Reshaping a nanobody interface with arsenate reductase

The starting design was a 117-residue nanobody that sat against a group of loops and neighboring helices on arsenate reductase from Methanocorpusculaceae. All structures, and every gain or loss in binding described here, were computed rather than measured.

Target sequence: MPSILFLCTYNSVRSQIAEGVCRQLHPDWNINSAGVARGNISPYVVRCLEESGCDCSNMQAKHLTELPDQTYDVIIVLCENAWGARDHFPKTKKLLFHPIRSPEPWIGEDELSDYRRTRDELRQWMLDELSAVL

Starting nanobody: QVQLAESGGGLVQPGGSLRLSCSASGGTDSIYFMGWYRQAPGKQRELVASISTGGIVFTNYADSVKGRFTISRDNVEKRVYLEMNNLKPEDTAVYYCNAEDDYREYWGQGTQVTVSS

Predicted starting complex, target first:
């Protein structure tokens, strides 16, 4: 069973979306997320994931130091600021830099449009590319 | 509301040096990362350097500036500096200060850096 860690700056937006999407695609994998700083989960992220069927009741923003001590099969870093802390990451077999633009509530038709774009782009990336990384 | 103010751009000959400064004001308690991006005409905005503005120092540099540029911070003033040495014509761009809190990014209005003989 693969173990995957998604990292972004605050674990508020991008890595939470990635964890949620990846859990839907691979419910039997060991999937987690964290930040290099500790933020708060965006309510737009929760709403966006709930639209696609996520039970989001247990989502928490976490600092990477709050994670269990383990080696991951892959760590996926979703932003430039988190990449700068890579000397402090947990042990991993593979470290991948996949930066993405963080969604904003004022871009698009409504407050969720940009979050849906991010979710759908990450889903497609995982379908197309993630198995090749493992 | 977070506001970013840049200074220090200008015209310099190849091989010269400039120092950029950026200060953040207005609701900065949640900002833990600041940095610099640049955009040359006809190109996309790209990272130059970023630094954590609290706790342990984390830095990230574009490969094209490593060894020539140094980012540094003053966390009390919420200010960052970019020391740019051995400047090349390819470094010509508008340089934008950037800050990130847990929900969004903030951008300055930009300062022009021109490297020309």
């Amino acid at each position: 069973m693969p173990s995957i860690l998604f990292l972004c700056t605050y674990n508020s937006v991008r890595s939470q979306i990635a964890e949620g999407v990846c859990r839907q695609l691979h419910p039997d994998w060991n999937i987690n997320s964290a930040g290099v700083a500790r933020g708060n989960i965006s309510p737009y992220v929760v709403r966006c994931l709930e639209e696609s069927g996520c039970d989001c009741s247990n989502m928490q923003a976490k600092h990477l130091t709050e994670l269990p001590d383990q080696t991951y099969d892959v760590i996926i870093v979703l932003c430039e600021n988190a990449w700068g802390a890579r000397d402090h990451f947990p042990k991993t077999k593979k470290l991948l830099f996949h930066p993405i633009r963080s969604p904003e509530p004022w871009i698009g038709e409504d407050e969720l449009s940009d979050y849906r774009r991010t979710r759908d782009e990450l889903r497609q990336w995982m379908l197309d590319e993630l198995s090749a990384v493992l | 509301q977070v506001q970013l103010a840049e200074s220090g751009g200008g015209l310099v000959q190849p091989g010269g040096s400039l120092r950029l400064s950026c200060s953040a004001s207005g609701g900065t308690d949640s900002i833990y990362f600041m940095g610099w991006y640049r955009q040359a005409p006809g190109k996309q905005r790209e990272l130059v350097a970023s630094i954590s503005t609290g706790g342990i120092v984390f830095t990230n540099y574009a490969d094209s500036v490593k060894g020539r540029f140094t980012i540094s911070r003053d966390n009390v003033e919420k200010r960052v500096y970019l020391e740019m040495n051995n400047l090349k014509p390819e470094d010509t761009a508008v340089y934008y200060c950037n800050a990130e809190d847990d929900y969004r990014e903030y951008w300055g209005q930009g300062t022009q850096v021109t490297v020309s003989s």

Residues are numbered sequentially along each chain, without an antibody numbering scheme. The binder's CDR1 and CDR3 loops met around the target's Tyr10, and CDR3 continued toward the target's Asn40 and Ser42. CDR2 and nearby framework residues lay along the target's helical stretch from Glu80 to His88. Each design was built from, and compared with, the best one so far, called the reference.

The first design, T59Y+D101F, put aromatic rings at two marginal positions. Thr59 in CDR2 had only grazed the target's Gly84, and Asp101 in CDR3 its Tyr10. Bearing these replacements, the binder was predicted to bind far less strongly. No reliable binding pose emerged, and the faint original contacts did not explain the loss.

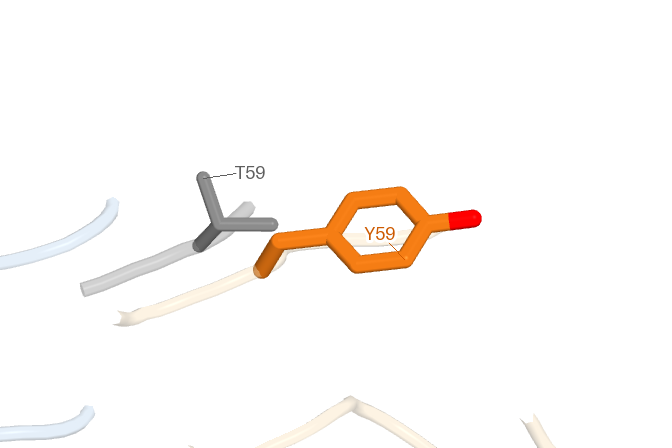
T59Y is shown with the old side chain gray and the new one orange; target residues, blue in the close-ups, are too distant to appear here. Dashes in these pictures mark polar contacts in a single prediction; the text counts only contacts that most of the models share.

In F33Y+F58K, the replaced rings had both lain against the target: Phe33 of CDR1 on its Thr9, Val36 and Asn81, and Phe58 of CDR2 on its Ala85 and His88. The pair was expected to weaken binding greatly. The complex could not be modelled with confidence. Either an added hydroxyl or a charged lysine may have been costly to bury where a nonpolar ring had been.

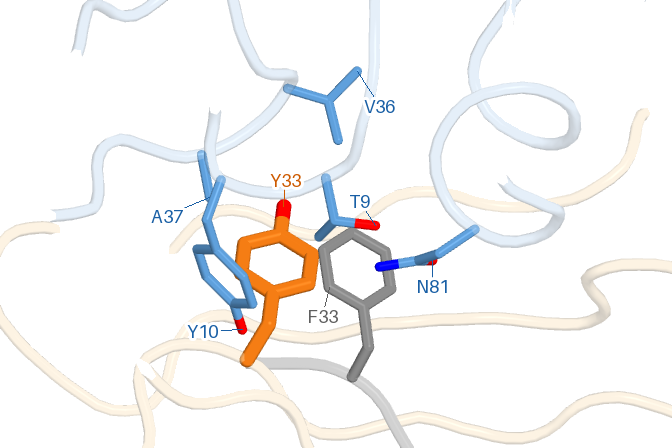
F33Y is shown with the target's Thr9, Tyr10, Val36, Ala37 and Asn81.

S30M+F33L altered CDR1 alone, exchanging the Phe33 ring along with Ser30, whose backbone hydrogen-bonded to the target's Tyr10. For this variant, predicted binding was much weaker than the reference's. Its placement was uncertain. Leucine is hydrophobic but lacks a flat face, which may have mattered, although Met30 could also have been responsible.

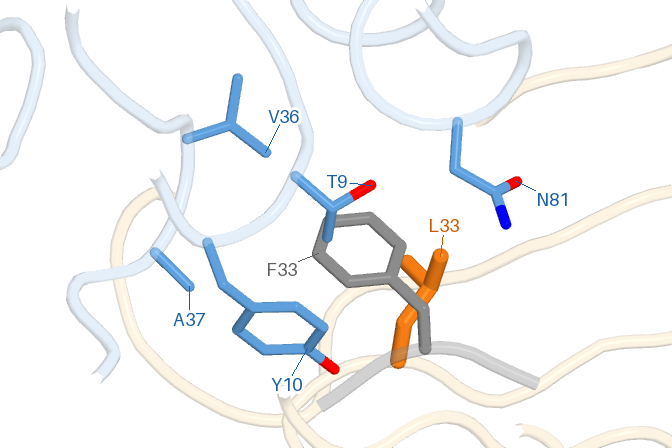
F33L is shown near the target's Thr9, Tyr10, Val36 and Asn81.

F33Y+D101V+D102Y combined changes at Phe33 and Asp101 with one at Asp102 of CDR3. That aspartate had rested on the target's Tyr10 and Gly39 and hydrogen-bonded to its Ser12 and Asn40. With these replacements, the binder was predicted to bind much less strongly. No dependable pose was found, and the loss could not be assigned to any one replacement.

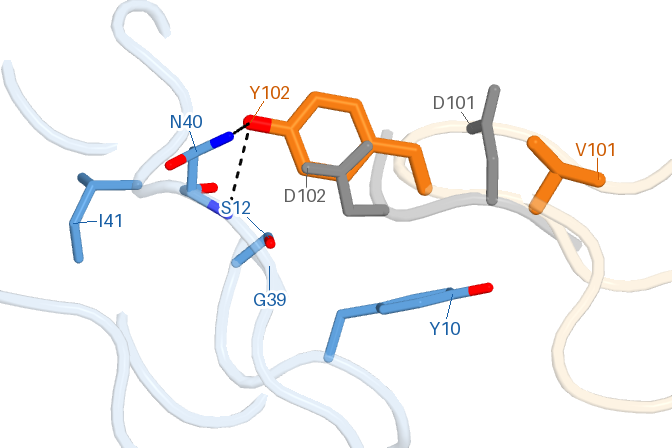
D102Y and D101V are shown with the target's Tyr10, Ser12, Gly39 and Asn40.

S30N+D102Y changed the CDR1 serine bonded to the target's Tyr10 and the CDR3 aspartate bonded to its Ser12 and Asn40. The combination was expected to improve binding, and it became the reference. Asn30 kept the backbone bond to Tyr10. Tyr102 kept the backbone bond to Ser12 and lay across the target's Tyr10, Gly39 and Asn40, giving up the hydrogen bonds to Asn40. A broad ring may have suited this loop surface better than a small charged group, though its effect was not separated from that of Asn30. Tyrosine at 102 was therefore unlikely to explain the preceding loss by itself.

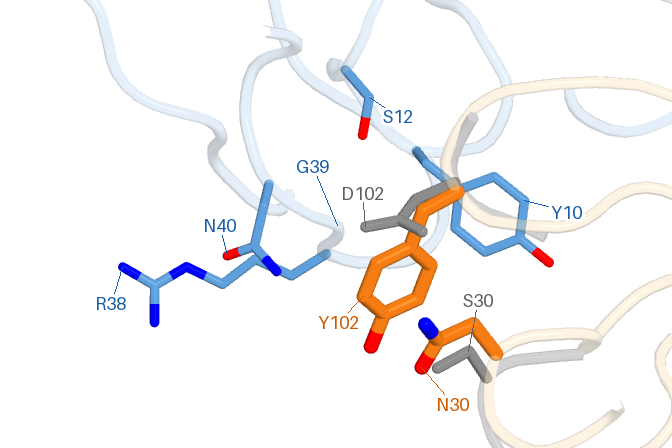
D102Y and S30N are shown with the target's Tyr10, Ser12, Arg38, Gly39 and Asn40.

F33I+Y103L exchanged two rings for branched chains. Phe33 had covered the target's Thr9, Val36 and Asn81, and Tyr103 of CDR3 its Ser12, Asn40 and Ser42. Binding of this variant was predicted to be far weaker than that of the reference. Ile33 no longer reached Val36, and Leu103 merely brushed the target. Elsewhere, the binder's Ile56 met the target's His63, but its Ser50 and Asn60 lost hydrogen bonds to the target's Asn81 and Glu80. The smaller side chains probably seated the binder less well.

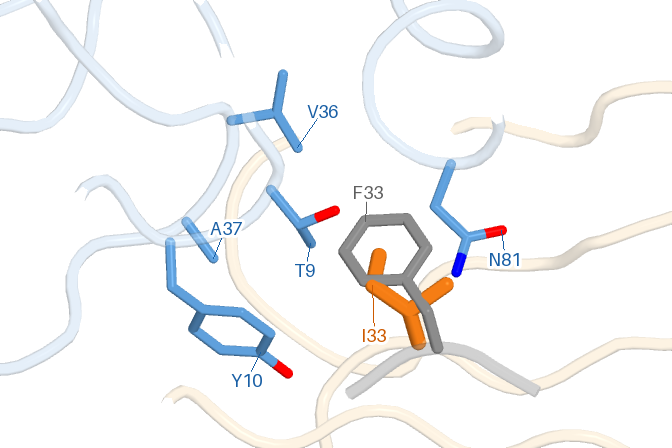
F33I is shown with the target's Thr9, Tyr10, Val36, Ala37 and Asn81.

I31L+Y32K+E100S involved three neighbors of the target's Tyr10. Ile31 had skimmed it, while Tyr32 and Glu100 had lain against it and bonded to it through the backbone. Glu100, in CDR3, also hydrogen-bonded to the target's Thr9 and Asn81 and formed a salt bridge with its Arg14. So altered, the binder was predicted to bind far less strongly. Leu31 remained marginal, and Lys32 preserved the Tyr10 contacts while reaching the target's Ala37. Ser100 retained only the backbone bond, and the binder's Tyr102 lost its bond to the target's Ser12. The likeliest cause was that serine, short and uncharged, could not sustain the glutamate's polar network.

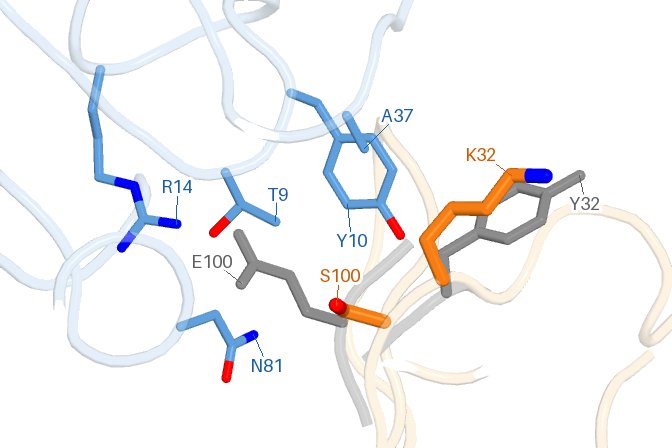
E100S and Y32K are shown with the target's Thr9, Tyr10, Arg14, Ala37 and Asn81.

E100Y+Y102F put a ring in place of that glutamate and removed the hydroxyl from Tyr102, which lay on the target's Tyr10, Gly39 and Asn40. These replacements were expected to weaken binding sharply. The model gave no trustworthy pose. Tyrosine at 100 could not supply a negative charge to the target's Arg14, a plausible cause that left the effect of Phe102 unknown.

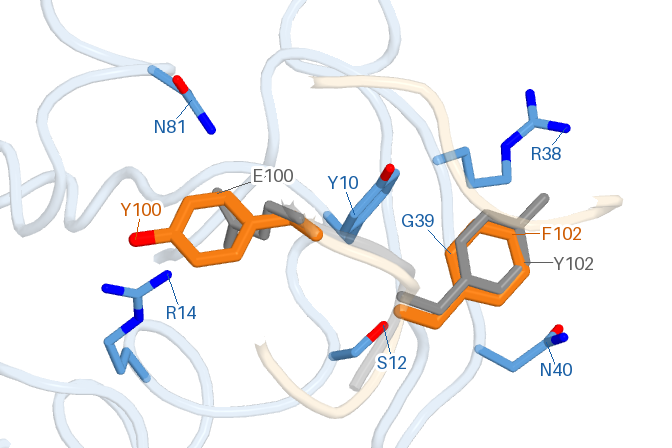
Y102F and E100Y are shown with the target's Tyr10, Ser12, Arg14, Asn40 and Asn81.

E100P+Y102A+Y103F changed the CDR3 glutamate paired with the target's Arg14 and both tyrosines flanking its Asn40. For this design, expected binding fell far below the reference's. Its position on the target was unresolved. Proline removes the charge and restricts the backbone, and alanine leaves little surface for packing, so several causes were possible.

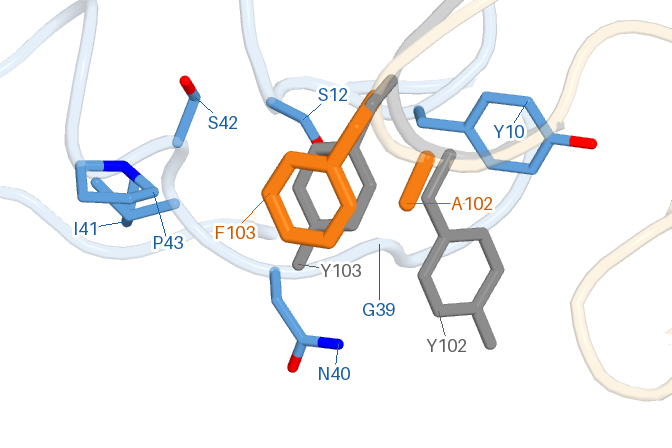
Y103F and Y102A are shown with the target's Tyr10, Ser12, Gly39, Asn40 and Ser42.

S52I+F58Y+E105Y worked at the edges of the interface. In CDR2, Ser52 had made no persistent contact, and Phe58 had rested on the target's Ala85 and His88. Glu105 in CDR3 had lightly touched the target's Arg14, Ser102 and Glu104. Carrying these replacements, the binder was predicted to bind more strongly, and it became the reference. Ile52 packed against the target's Val36 and Ala37, Tyr58 against its His63 and His88, and Tyr105 against its Arg14, with a hydrogen bond as well. The binder's Tyr37 gained a bond to the target's Asn81, and its Phe33 a backbone bond to Tyr10 while leaving Val36. Its Ser50 and Asn60 lost their hydrogen bonds. Covering a nonpolar patch with isoleucine was a plausible benefit, though it was never tested alone.

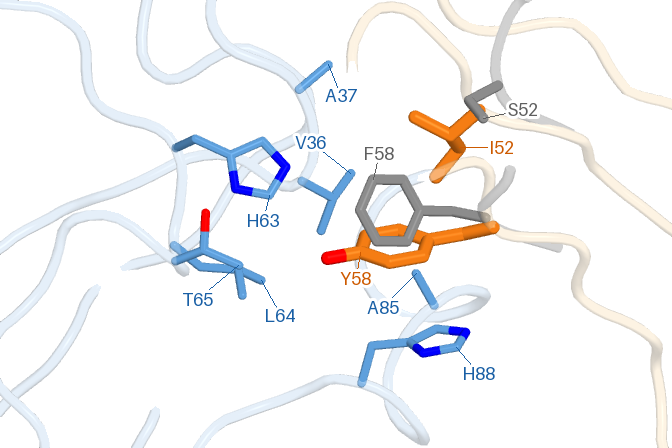
F58Y and S52I are shown with the target's Val36, Ala37, His63, Ala85 and His88, with the old binder laid onto the new pose.

D101N+Y103L neutralized the peripheral Asp101 and replaced Tyr103, which now lay on the target's Ser12 and Ser42 and hydrogen-bonded to the backbone of its Asn40. The pair was expected to weaken binding. Asn101 still only grazed the target's Tyr10, and Leu103 made no lasting contact, although the binder's Tyr102 gained packing on Ser12. Leucine probably lacked both the reach and the hydroxyl for this polar loop.

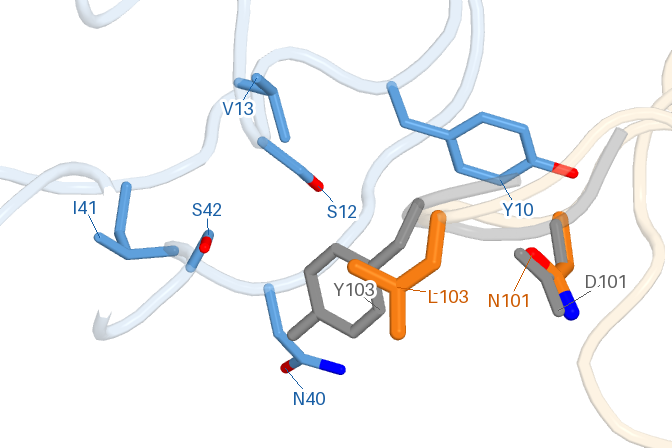
Y103L and D101N are shown with the target's Tyr10, Ser12, Asn40 and Ser42.

I52L+Y103K+Y105I replaced the binder's contacts with the target's Val36 and Ala37, its Asn40 loop and its Arg14, respectively. For this variant, predicted binding was much weaker than the reference's. No convincing pose was obtained. Losing both tyrosines may have stripped too much packing and hydrogen bonding from CDR3, and the altered branching at 52 could have contributed.

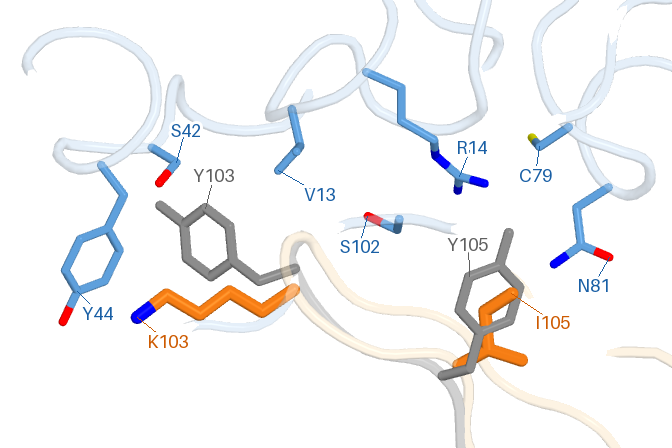
Y103K and Y105I are shown near the target's Val13, Arg14, Ser42 and Asn81, with the variant laid onto the earlier design's pose.

F33I+E100S+Y102F changed three residues that touched the target's Tyr10, with Phe33 and Glu100 also engaging its Thr9 and Asn81. Bearing this set, the binder was predicted to bind far less strongly. It could not be placed reliably, a result consistent with the earlier losses when position 33 or 100 was changed.

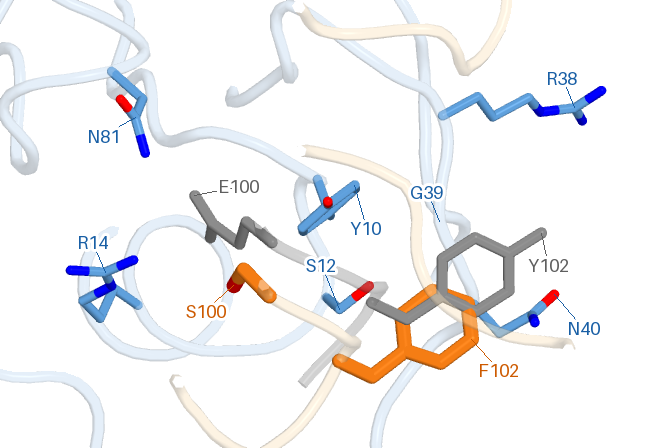
Y102F and E100S are shown with the target's Tyr10, Ser12, Arg14, Asn40 and Asn81.

F33I+Y58F replaced the ring on the target's Thr9 and Asn81 and removed the hydroxyl from Tyr58, which lay against its His63 and His88. This was expected to weaken binding greatly. Ile33 kept the old contacts and added packing on the target's Tyr10, while Phe58 returned to its Ala85 and His88. The binder's Ser50 regained its bond to the target's Asn81, but framework Tyr37 lost its hold on Glu80 and Asn81, and framework Lys66 approached the like-charged Arg86 of the target. The damage may thus have come from a shift in how the whole binder sat.

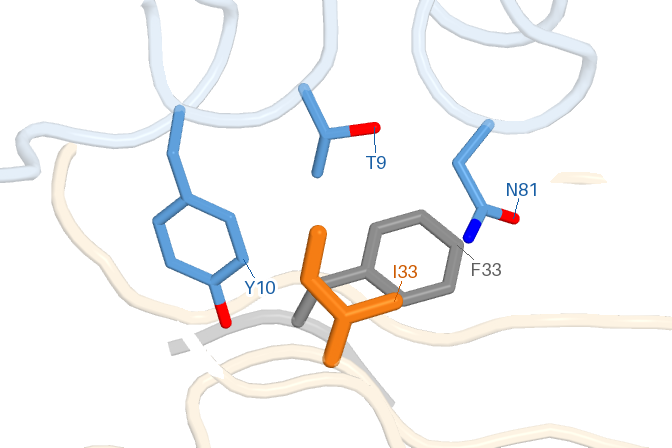
F33I is shown with the target's Thr9, Tyr10 and Asn81.

Y102R+Y103F altered the adjacent tyrosines that spanned the target's Tyr10, Ser12 and Gly39 to Ser42 loop. Binding of this design was predicted to be weaker than the reference's. Arg102 touched only Tyr10, Phe103 had no stable contact, and the binder's Tyr105 no longer packed against the target's Arg14. Since phenylalanine kept the ring yet lost the contacts, the hydroxyl of Tyr103 may have helped hold it in place.

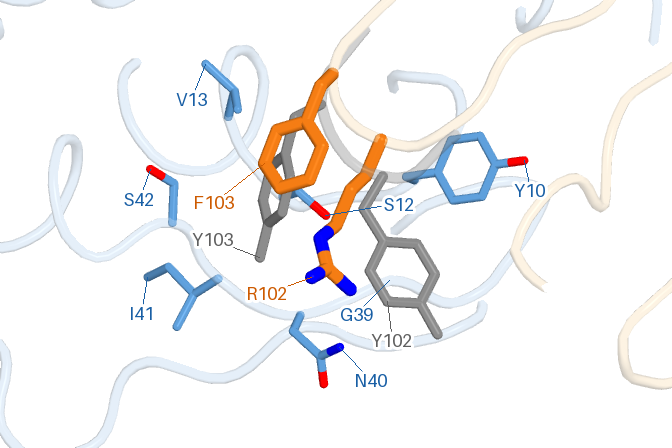
Y102R and Y103F are shown with the target's Tyr10, Ser12, Gly39, Asn40 and Ser42.

Y58M+Y105E replaced the tyrosine on the target's His63 and His88 and restored the original glutamate at 105, where tyrosine had engaged the target's Arg14. With these replacements, the binder was predicted to bind more strongly, and it became the reference. Met58 packed against the target's Val36 and His88, and Glu105 hydrogen-bonded to its Asn81. Flexible methionine may have fitted this partly nonpolar surface better than a ring, though either replacement could have supplied the gain.

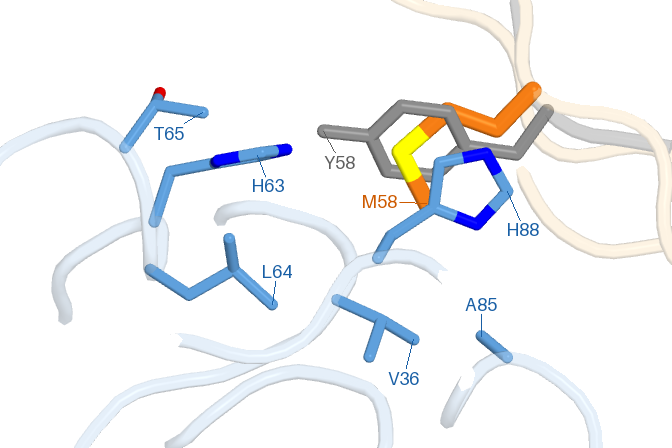
Y58M is shown with the target's Val36, His63, Ala85 and His88.

This design, S30N+S52I+F58M+D102Y relative to the start, was the best overall. It had a confidently modelled interface and was predicted to bind far more strongly than the starting nanobody.

Final nanobody: QVQLAESGGGLVQPGGSLRLSCSASGGTDNIYFMGWYRQAPGKQRELVASIITGGIVMTNYADSVKGRFTISRDNVEKRVYLEMNNLKPEDTAVYYCNAEDYYREYWGQGTQVTVSS

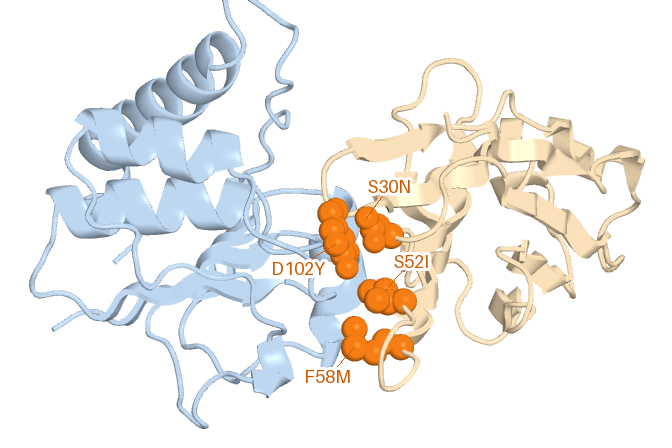
The final complex is shown with the target pale blue, the binder pale orange and the side chains that differ from the start as orange spheres.

The predictions favored a binder centered on the target's Thr9, Tyr10, Arg14 and Asn81. Glu100 supplied a long, acidic side chain to this group, with Phe33 packed alongside and Tyr32 against Tyr10. Tyrosines at binder positions 102 and 103 covered the target's Ser12 and Asn40 loop, while nonpolar Ile52 and Met58 covered its Val36, Ala37 and His88. In the final model, Glu105 and framework Tyr37 bonded to the target's Asn81, and framework Lys66 paired with its Asp87. The changes to avoid were replacing Phe33, even with another hydrophobic residue, removing the charge of Glu100, and giving up Tyr103. Every design that did so was predicted to bind less well, although each also carried other replacements, so these preferences remain inferences.